The target was a stress-response A/B barrel domain-containing protein from Actinomycetes, and the sequence used may represent just one domain. Its site was a largely helical surface mixing charged, polar and nonpolar side chains. The binder was a nanobody (VHH), numbered here sequentially rather than by an antibody scheme.

Target sequence: MTIRHIVLFKLKSGIEPDDPRVLSAMAMSRSHGKHIDEIQEWWAGPDVSRRDISYDFAVEGVFADMDAVARYAVHAHHQQGVALWRELATWVVVDLDERFAAQETD

Starting nanobody: QVQLQESGGGLVQPGGSLRLSCAASGSSFSIKDAGWYRQAPGKQREPVAISLEGGILFYAEPVKGRFTISRDNAQNKVYLQMNSLKPEDTAVYYCWLLLRGDSKGSWGQGTQVTVSS

Computed backbone of the complex, before any changes:
Amino acid sequence: MTIRHIVLFKLKSGIEPDDPRVLSAMAMSRSHGKHIDEIQEWWAGPDVSRRDISYDFAVEGVFADMDAVARYAVHAHHQQGVALWRELATWVVVDLDERFAAQETD
Amino acid sequence: QVQLQESGGGLVQPGGSLRLSCAASGSSFSIKDAGWYRQAPGKQREPVAISLEGGILFYAEPVKGRFTISRDNAQNKVYLQMNSLKPEDTAVYYCWLLLRGDSKGSWGQGTQVTVSS
């Protein structure tokens, strides 16, 4: 079951989007796609809408299955990203079955 | 008010080395987080290396294995050892420090590094 992994990051109070630590964390997250073999497709970027309900940064990846997501989660390169973000942001995650992610049913 | 002073920039041939230094004054608080950033002509300022509290390090891809960030917390100094320099490393290098007790970090004025034959 191919998985679309989506993470939304929200900067903690007092942390600005142009904080140098945030820039480094975003760069690290952006680079995961070329360093972690489990990642089949990878997108990362900052929010441009700047609404009150907006998050600040997002990553999105495609994985072969949930076992691949689990190996990605503990991969050293990913864990370095987690360490950079830990004091800067909180985040939320959804993992979707890619075959059914856009389907609608009545 | 924290004041930062960079030093150690200059002109060097490809393959050479430089050591940048950044010293903080105007505060008795120690360094919490520190980093080095660079800006080449016509480009945006980009991360080079960062050292967070707890020994957490980040290096940008182009500099991994060649550059080393280090710090001397007793002297409130941060260093960037740059080895195997390439023309692509030519930029103004800025230090950034966040001291304990401050809510916002400070930038240095920048030091020019030029790698040319």

All structures and binding effects described here are predictions and may be mistaken.

At the start, the nanobody's Y37, W96 and W107 surrounded target P20, and its D33 formed a salt bridge with target R21. Its CDR2 loop reached across to the target's Q80, A83 and L84. Each step altered the parent sequence, meaning the best design up to that point.

## Step 1: I50L

The first change was I50L in the nanobody's CDR2, where isoleucine rested against target R21 and S24. The variant ranked better and became the parent sequence.

Leucine touched the same residues, so the contacts alone did not explain the gain. Isoleucine branches at the beta carbon and leucine one carbon farther out, which may have allowed an easier fit.

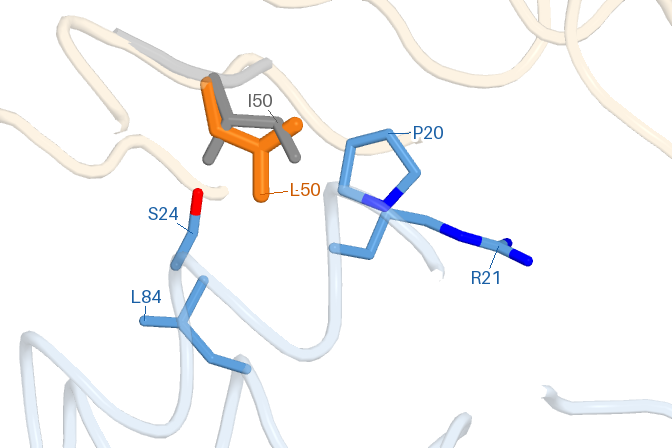
I50L near target R21 and S24, with the old side chain gray, the new one orange and target residues blue. Here and below, any dashes link polar atoms that lie close in one sampled model; the text counts only contacts that most of the models share.

## Step 2: L50I and F58L

This step combined L50I with F58L, also in CDR2. The nanobody's L50 met target R21 and S24, while its F58 lay across target S24, A27, M28 and L84. The pair was strongly disfavored by the calculation.

No reliable binding arrangement emerged. Both replacements remained hydrophobic, suggesting that shape mattered, but their effects could not be separated.

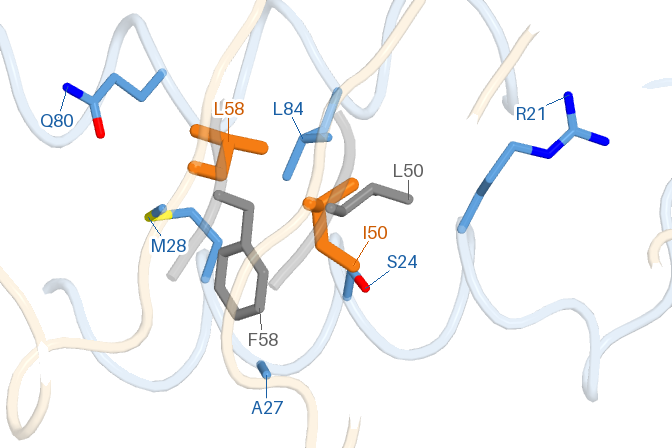
F58L and L50I with target R21, S24, M28 and L84.

## Step 3: W96H

In the nanobody's CDR3, W96H replaced a tryptophan that lay against target P20 and R21. The design ranked far worse.

The model could no longer place the nanobody with confidence. Tryptophan offers a broad face to a proline ring and an arginine side chain, and the smaller, more polar histidine probably could not substitute for it.

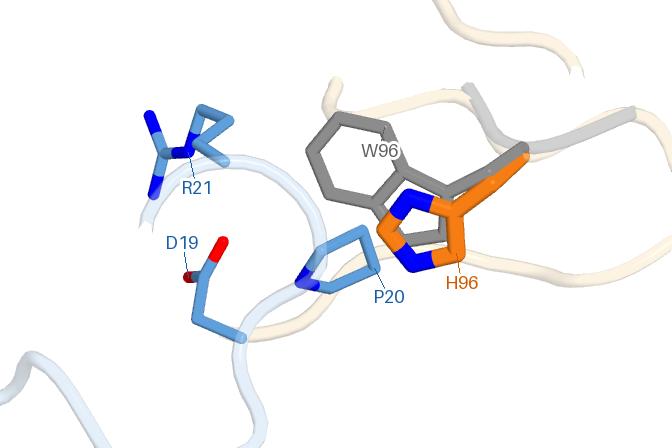
W96H near target P20 and R21, with the variant superimposed on the parent's pose.

## Step 4: L50I and F58V

Here L50I was paired with F58V, altering the nanobody residue beside target R21 and S24 and the ring covering target S24, A27, M28 and L84. The modelled interface deteriorated sharply.

The nanobody's position became uncertain. Valine would give up the ring's reach without offering a polar contact in exchange, although the change at position 50 may also have contributed.

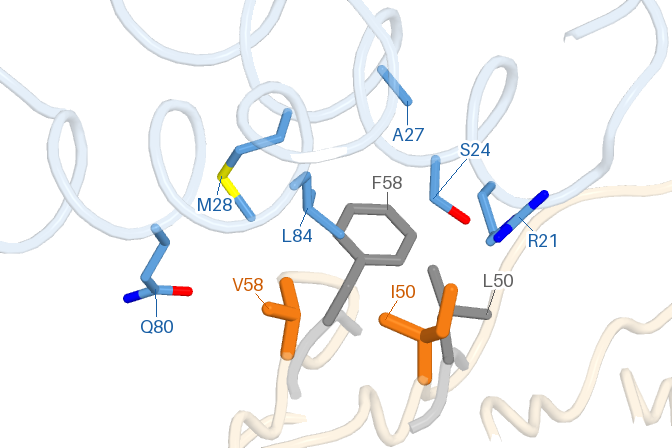
F58V and L50I with target R21, S24, M28 and L84.

## Step 5: F58M and W96Y

F58M and W96Y changed two of the nanobody's aromatic residues. F58 had spanned target S24, A27, M28 and L84, and W96 had covered target P20 and R21. This combination ranked far below the parent sequence.

It yielded no dependable model of the complex. Methionine lacks a flat face and tyrosine has a smaller ring system than tryptophan, so either could have loosened the fit.

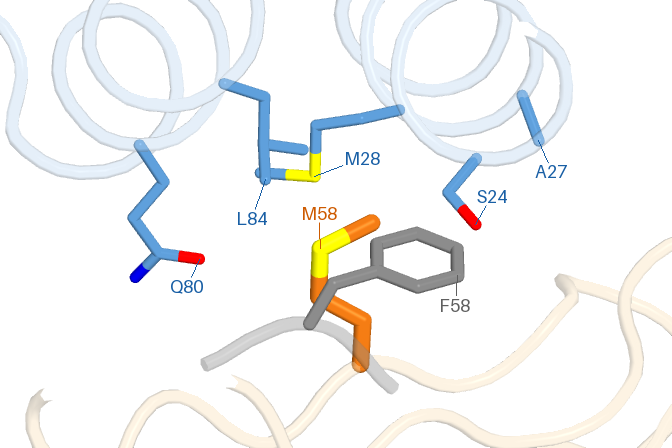
F58M near target S24, A27, M28 and L84.

## Step 6: I56L and W96L

The nanobody's I56, a CDR2 residue touching target A83, was changed by I56L, while W96L replaced the ring against target P20 and R21. The calculation disfavored the result by a wide margin.

No trustworthy pose was found. Given step 3, losing tryptophan was a plausible cause, but I56L was not tested alone.

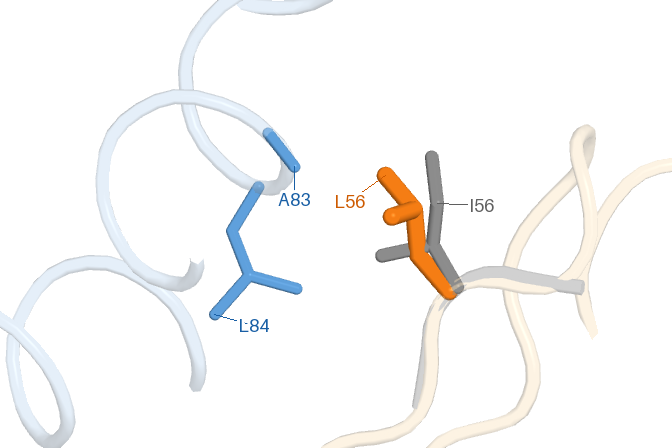
I56L near target A83 and L84, with the variant superimposed on the parent's pose.

## Step 7: K32N

K32N removed a positive charge from the nanobody's CDR1. That lysine formed a salt bridge with target E87 but also sat near the like-charged target R21. The variant ranked much worse.

Its placement on the target was unresolved. Any relief from repulsion apparently failed to make up for losing lysine, whose charge, length or influence on the loop might have mattered.

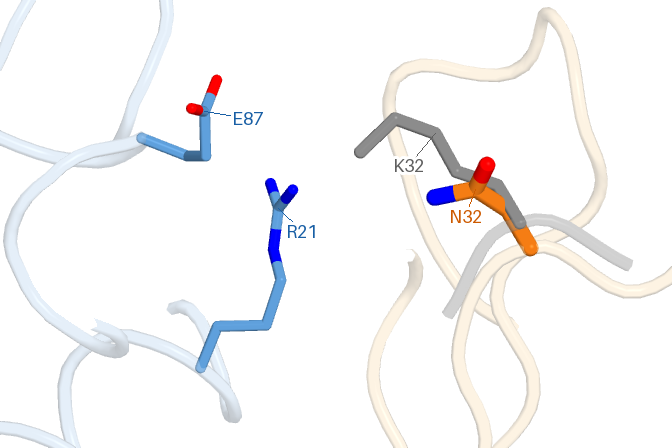
K32N with target R21 and E87.

## Step 8: I56V and L99F

I56V shortened the nanobody side chain touching target A83, and L99F enlarged a CDR3 residue with no consistent target contact. The modelled interface improved, and both changes entered the parent sequence.

V56 now touched target L84 as well as A83, while F99 still made no lasting contact. The smaller valine may have settled closer to the helix, but an indirect effect of F99 was equally possible.

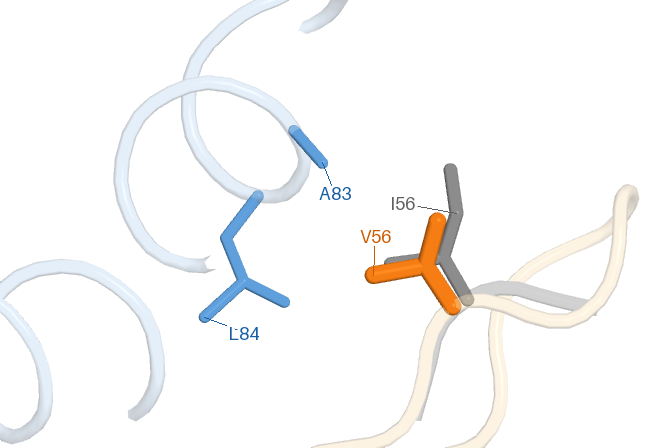
I56V beside target A83 and L84.

## Step 9: L98F

The nanobody's L98, in CDR3, only grazed target R21 before the change L98F. The new design ranked far worse than its parent.

F98 made fuller contact with target R21, so the contacts offered no clear explanation. Perhaps the ring crowded an arginine already surrounded by nanobody side chains. More contact did not guarantee a better predicted interface.

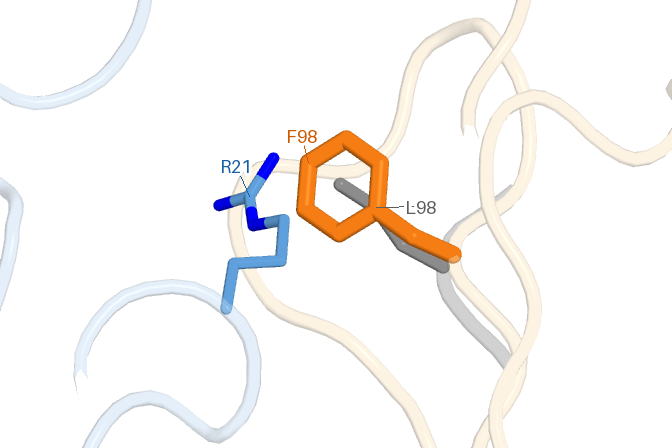
L98F beside target R21.

## Step 10: F29G and L50I

F29G removed a CDR1 side chain that had no stable contact with the target, and L50I altered the nanobody's contact with target R21 and S24. Together they ranked worse.

I50 retained both partners, and G29 stayed out of the interface. Glycine could have loosened the loop, or isoleucine could have fitted less well; the contacts did not distinguish these possibilities.

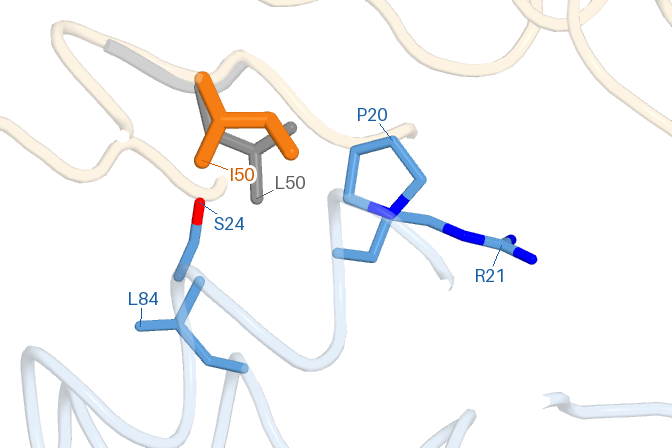
L50I near target P20, R21, S24 and L84.

## Step 11: L50I

L50I was next made alone, at the nanobody position adjoining target R21 and S24. The calculation disfavored it.

I50 kept target R21 but lost S24, and the nanobody's framework residue E61 lost contact with target S31. Together with step 1, this isolated a preference for leucine, probably reflecting where the side chain branches.

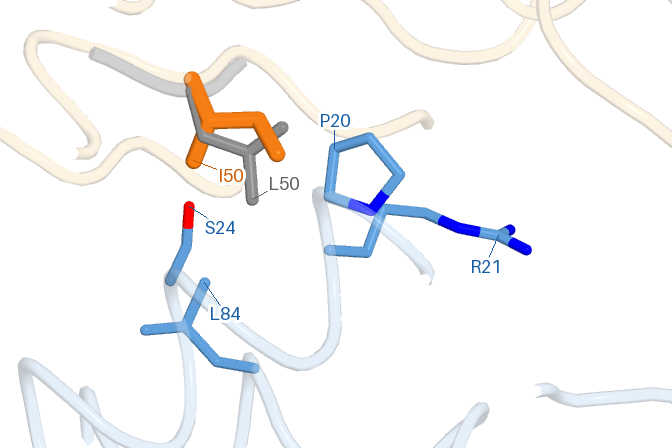
L50I with target R21 and S24.

## Step 12: L50I and G54S

G54S added a side chain at a CDR2 position that had no regular target contact. It came with L50I, at the nanobody residue facing target R21 and S24. The modelled interface deteriorated.

S54 only brushed target E87. I50 again lost target S24, and nanobody E61 lost its close contacts with target S31 and H35. The resemblance to step 11 suggested that L50I could account for the decline, with serine failing to offset it.

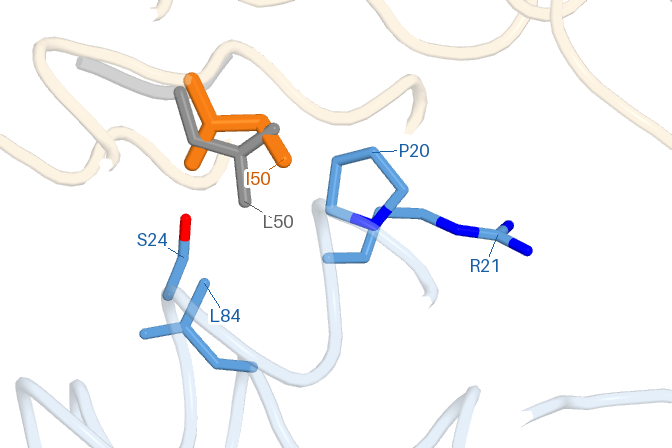
L50I among target P20, R21, S24 and L84.

## Step 13: L57H and F58H

L57H and F58H changed neighbors in the nanobody's CDR2. The backbone of L57 had hydrogen-bonded to target Q80, while F58 covered target S24, A27, M28 and L84. The pair ranked far worse.

H57 lost the backbone bond, and H58 touched only target Q80 and L84. Nanobody E61 gained a hydrogen bond to target H77, but the nanobody's L50, L52 and V56 lost target S24, L84 and A83, respectively. The loop seemed to have shifted without enough compensation, though neither histidine could be singled out.

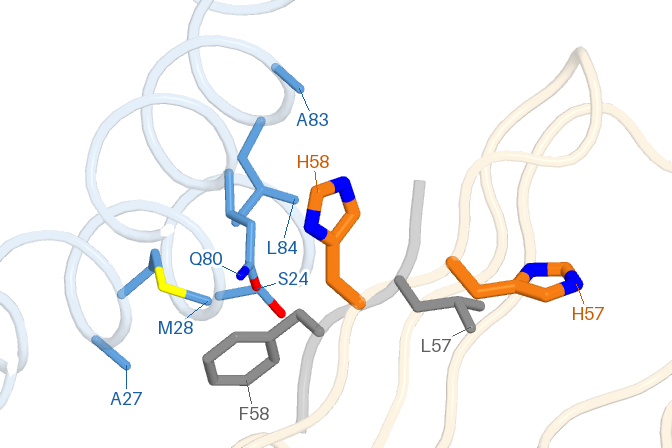
F58H and L57H near target M28, Q80, A83 and L84.

## Step 14: L52F

The change L52F enlarged a nanobody CDR2 residue that contacted target R21 and L84. It was heavily disfavored by the calculation.

F52 kept both partners, but the salt bridge from nanobody K32 to target E87 disappeared. The nanobody's P47 and E61 also lost target L23 and S31, respectively. These scattered losses suggested that the ring had nudged the whole binder out of position.

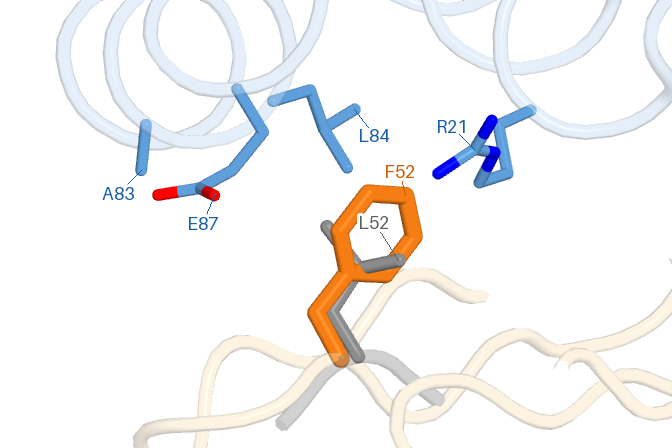
L52F with target R21, L84 and E87.

## Step 15: L50D

L50D put a negative charge where the nanobody's leucine met target R21 and S24. The design fell far behind the parent sequence in the ranking.

The nanobody adopted a different pose, with D50 hydrogen-bonding to target H35. Despite the nearby arginine, the original location apparently suited a nonpolar side chain, perhaps because burying a carboxylate is costly.

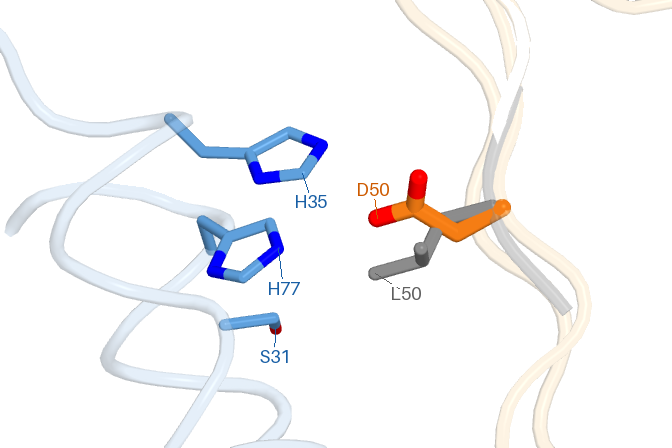
L50D near target S31, H35 and H77, with the parent binder superimposed on the variant's pose.

## Step 16: G54S and F58N

G54S was combined with F58N in the nanobody's CDR2. G54 had no persistent target contact, whereas F58 lay over target S24, A27, M28 and L84. The variant ranked better, and both changes were kept.

S54 hydrogen-bonded to target E87, and N58 hydrogen-bonded to target Q80 while still touching L84. Nanobody L52 exchanged target L84 for E87, and nanobody E61 gained a hydrogen bond to target H77. Nanobody L50 lost target S24, and the salt bridge between nanobody K32 and target E87 was gone.

The new polar contacts plausibly outweighed these losses, although neither change was tested alone. Evidently neither the ring at position 58 nor that salt bridge was indispensable in this setting.

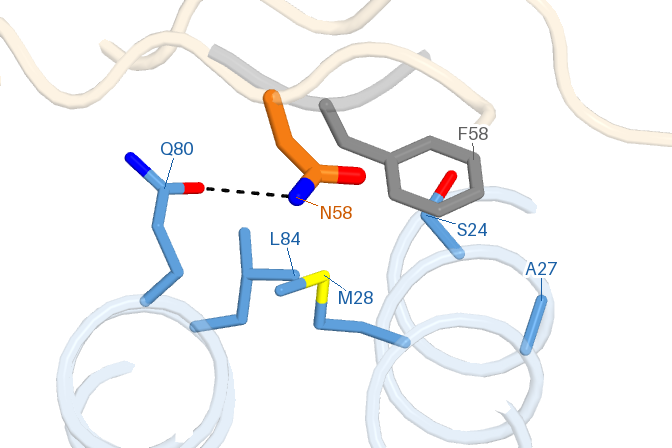
F58N with target S24, M28, Q80 and L84.

## What the predictions favor

The design from step 16 was the best overall, carrying I50L, G54S, I56V, F58N and L99F. It ranked far better than the starting nanobody, and its interface was predicted with confidence.

Final nanobody: QVQLQESGGGLVQPGGSLRLSCAASGSSFSIKDAGWYRQAPGKQREPVALSLESGVLNYAEPVKGRFTISRDNAQNKVYLQMNSLKPEDTAVYYCWLLFRGDSKGSWGQGTQVTVSS

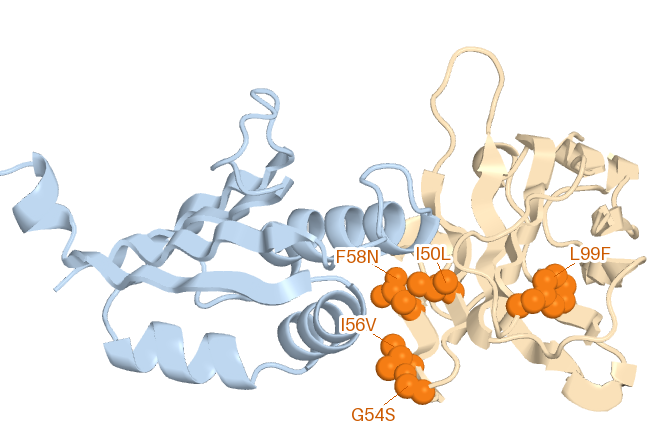
The final complex, with the target pale blue, the binder pale orange and side chains that differ from the start as orange spheres.

The predictions favored a close fit around target P20 and R21. The nanobody supplied aromatic surfaces through Y37, W96 and W107, a salt bridge through D33, and nonpolar contact through L50 and L52. Every design lacking W96 ranked far worse, and leucine was preferred to isoleucine or aspartate at position 50.

Toward target Q80, A83, L84 and E87, the calculation favored compact binder side chains: V56 for nonpolar contact, and S54 with N58 for hydrogen bonds. That support applied to combinations, since V56 arrived with F99 and the two polar residues arrived together.

The predictions argued against phenylalanine at binder positions 52 and 98, asparagine at 32, and the tested combinations placing leucine, valine, methionine or histidine at 58. Overall, they favored keeping the aromatic and leucine contacts around target P20 and R21, with small hydrogen-bonding partners for target Q80 and E87.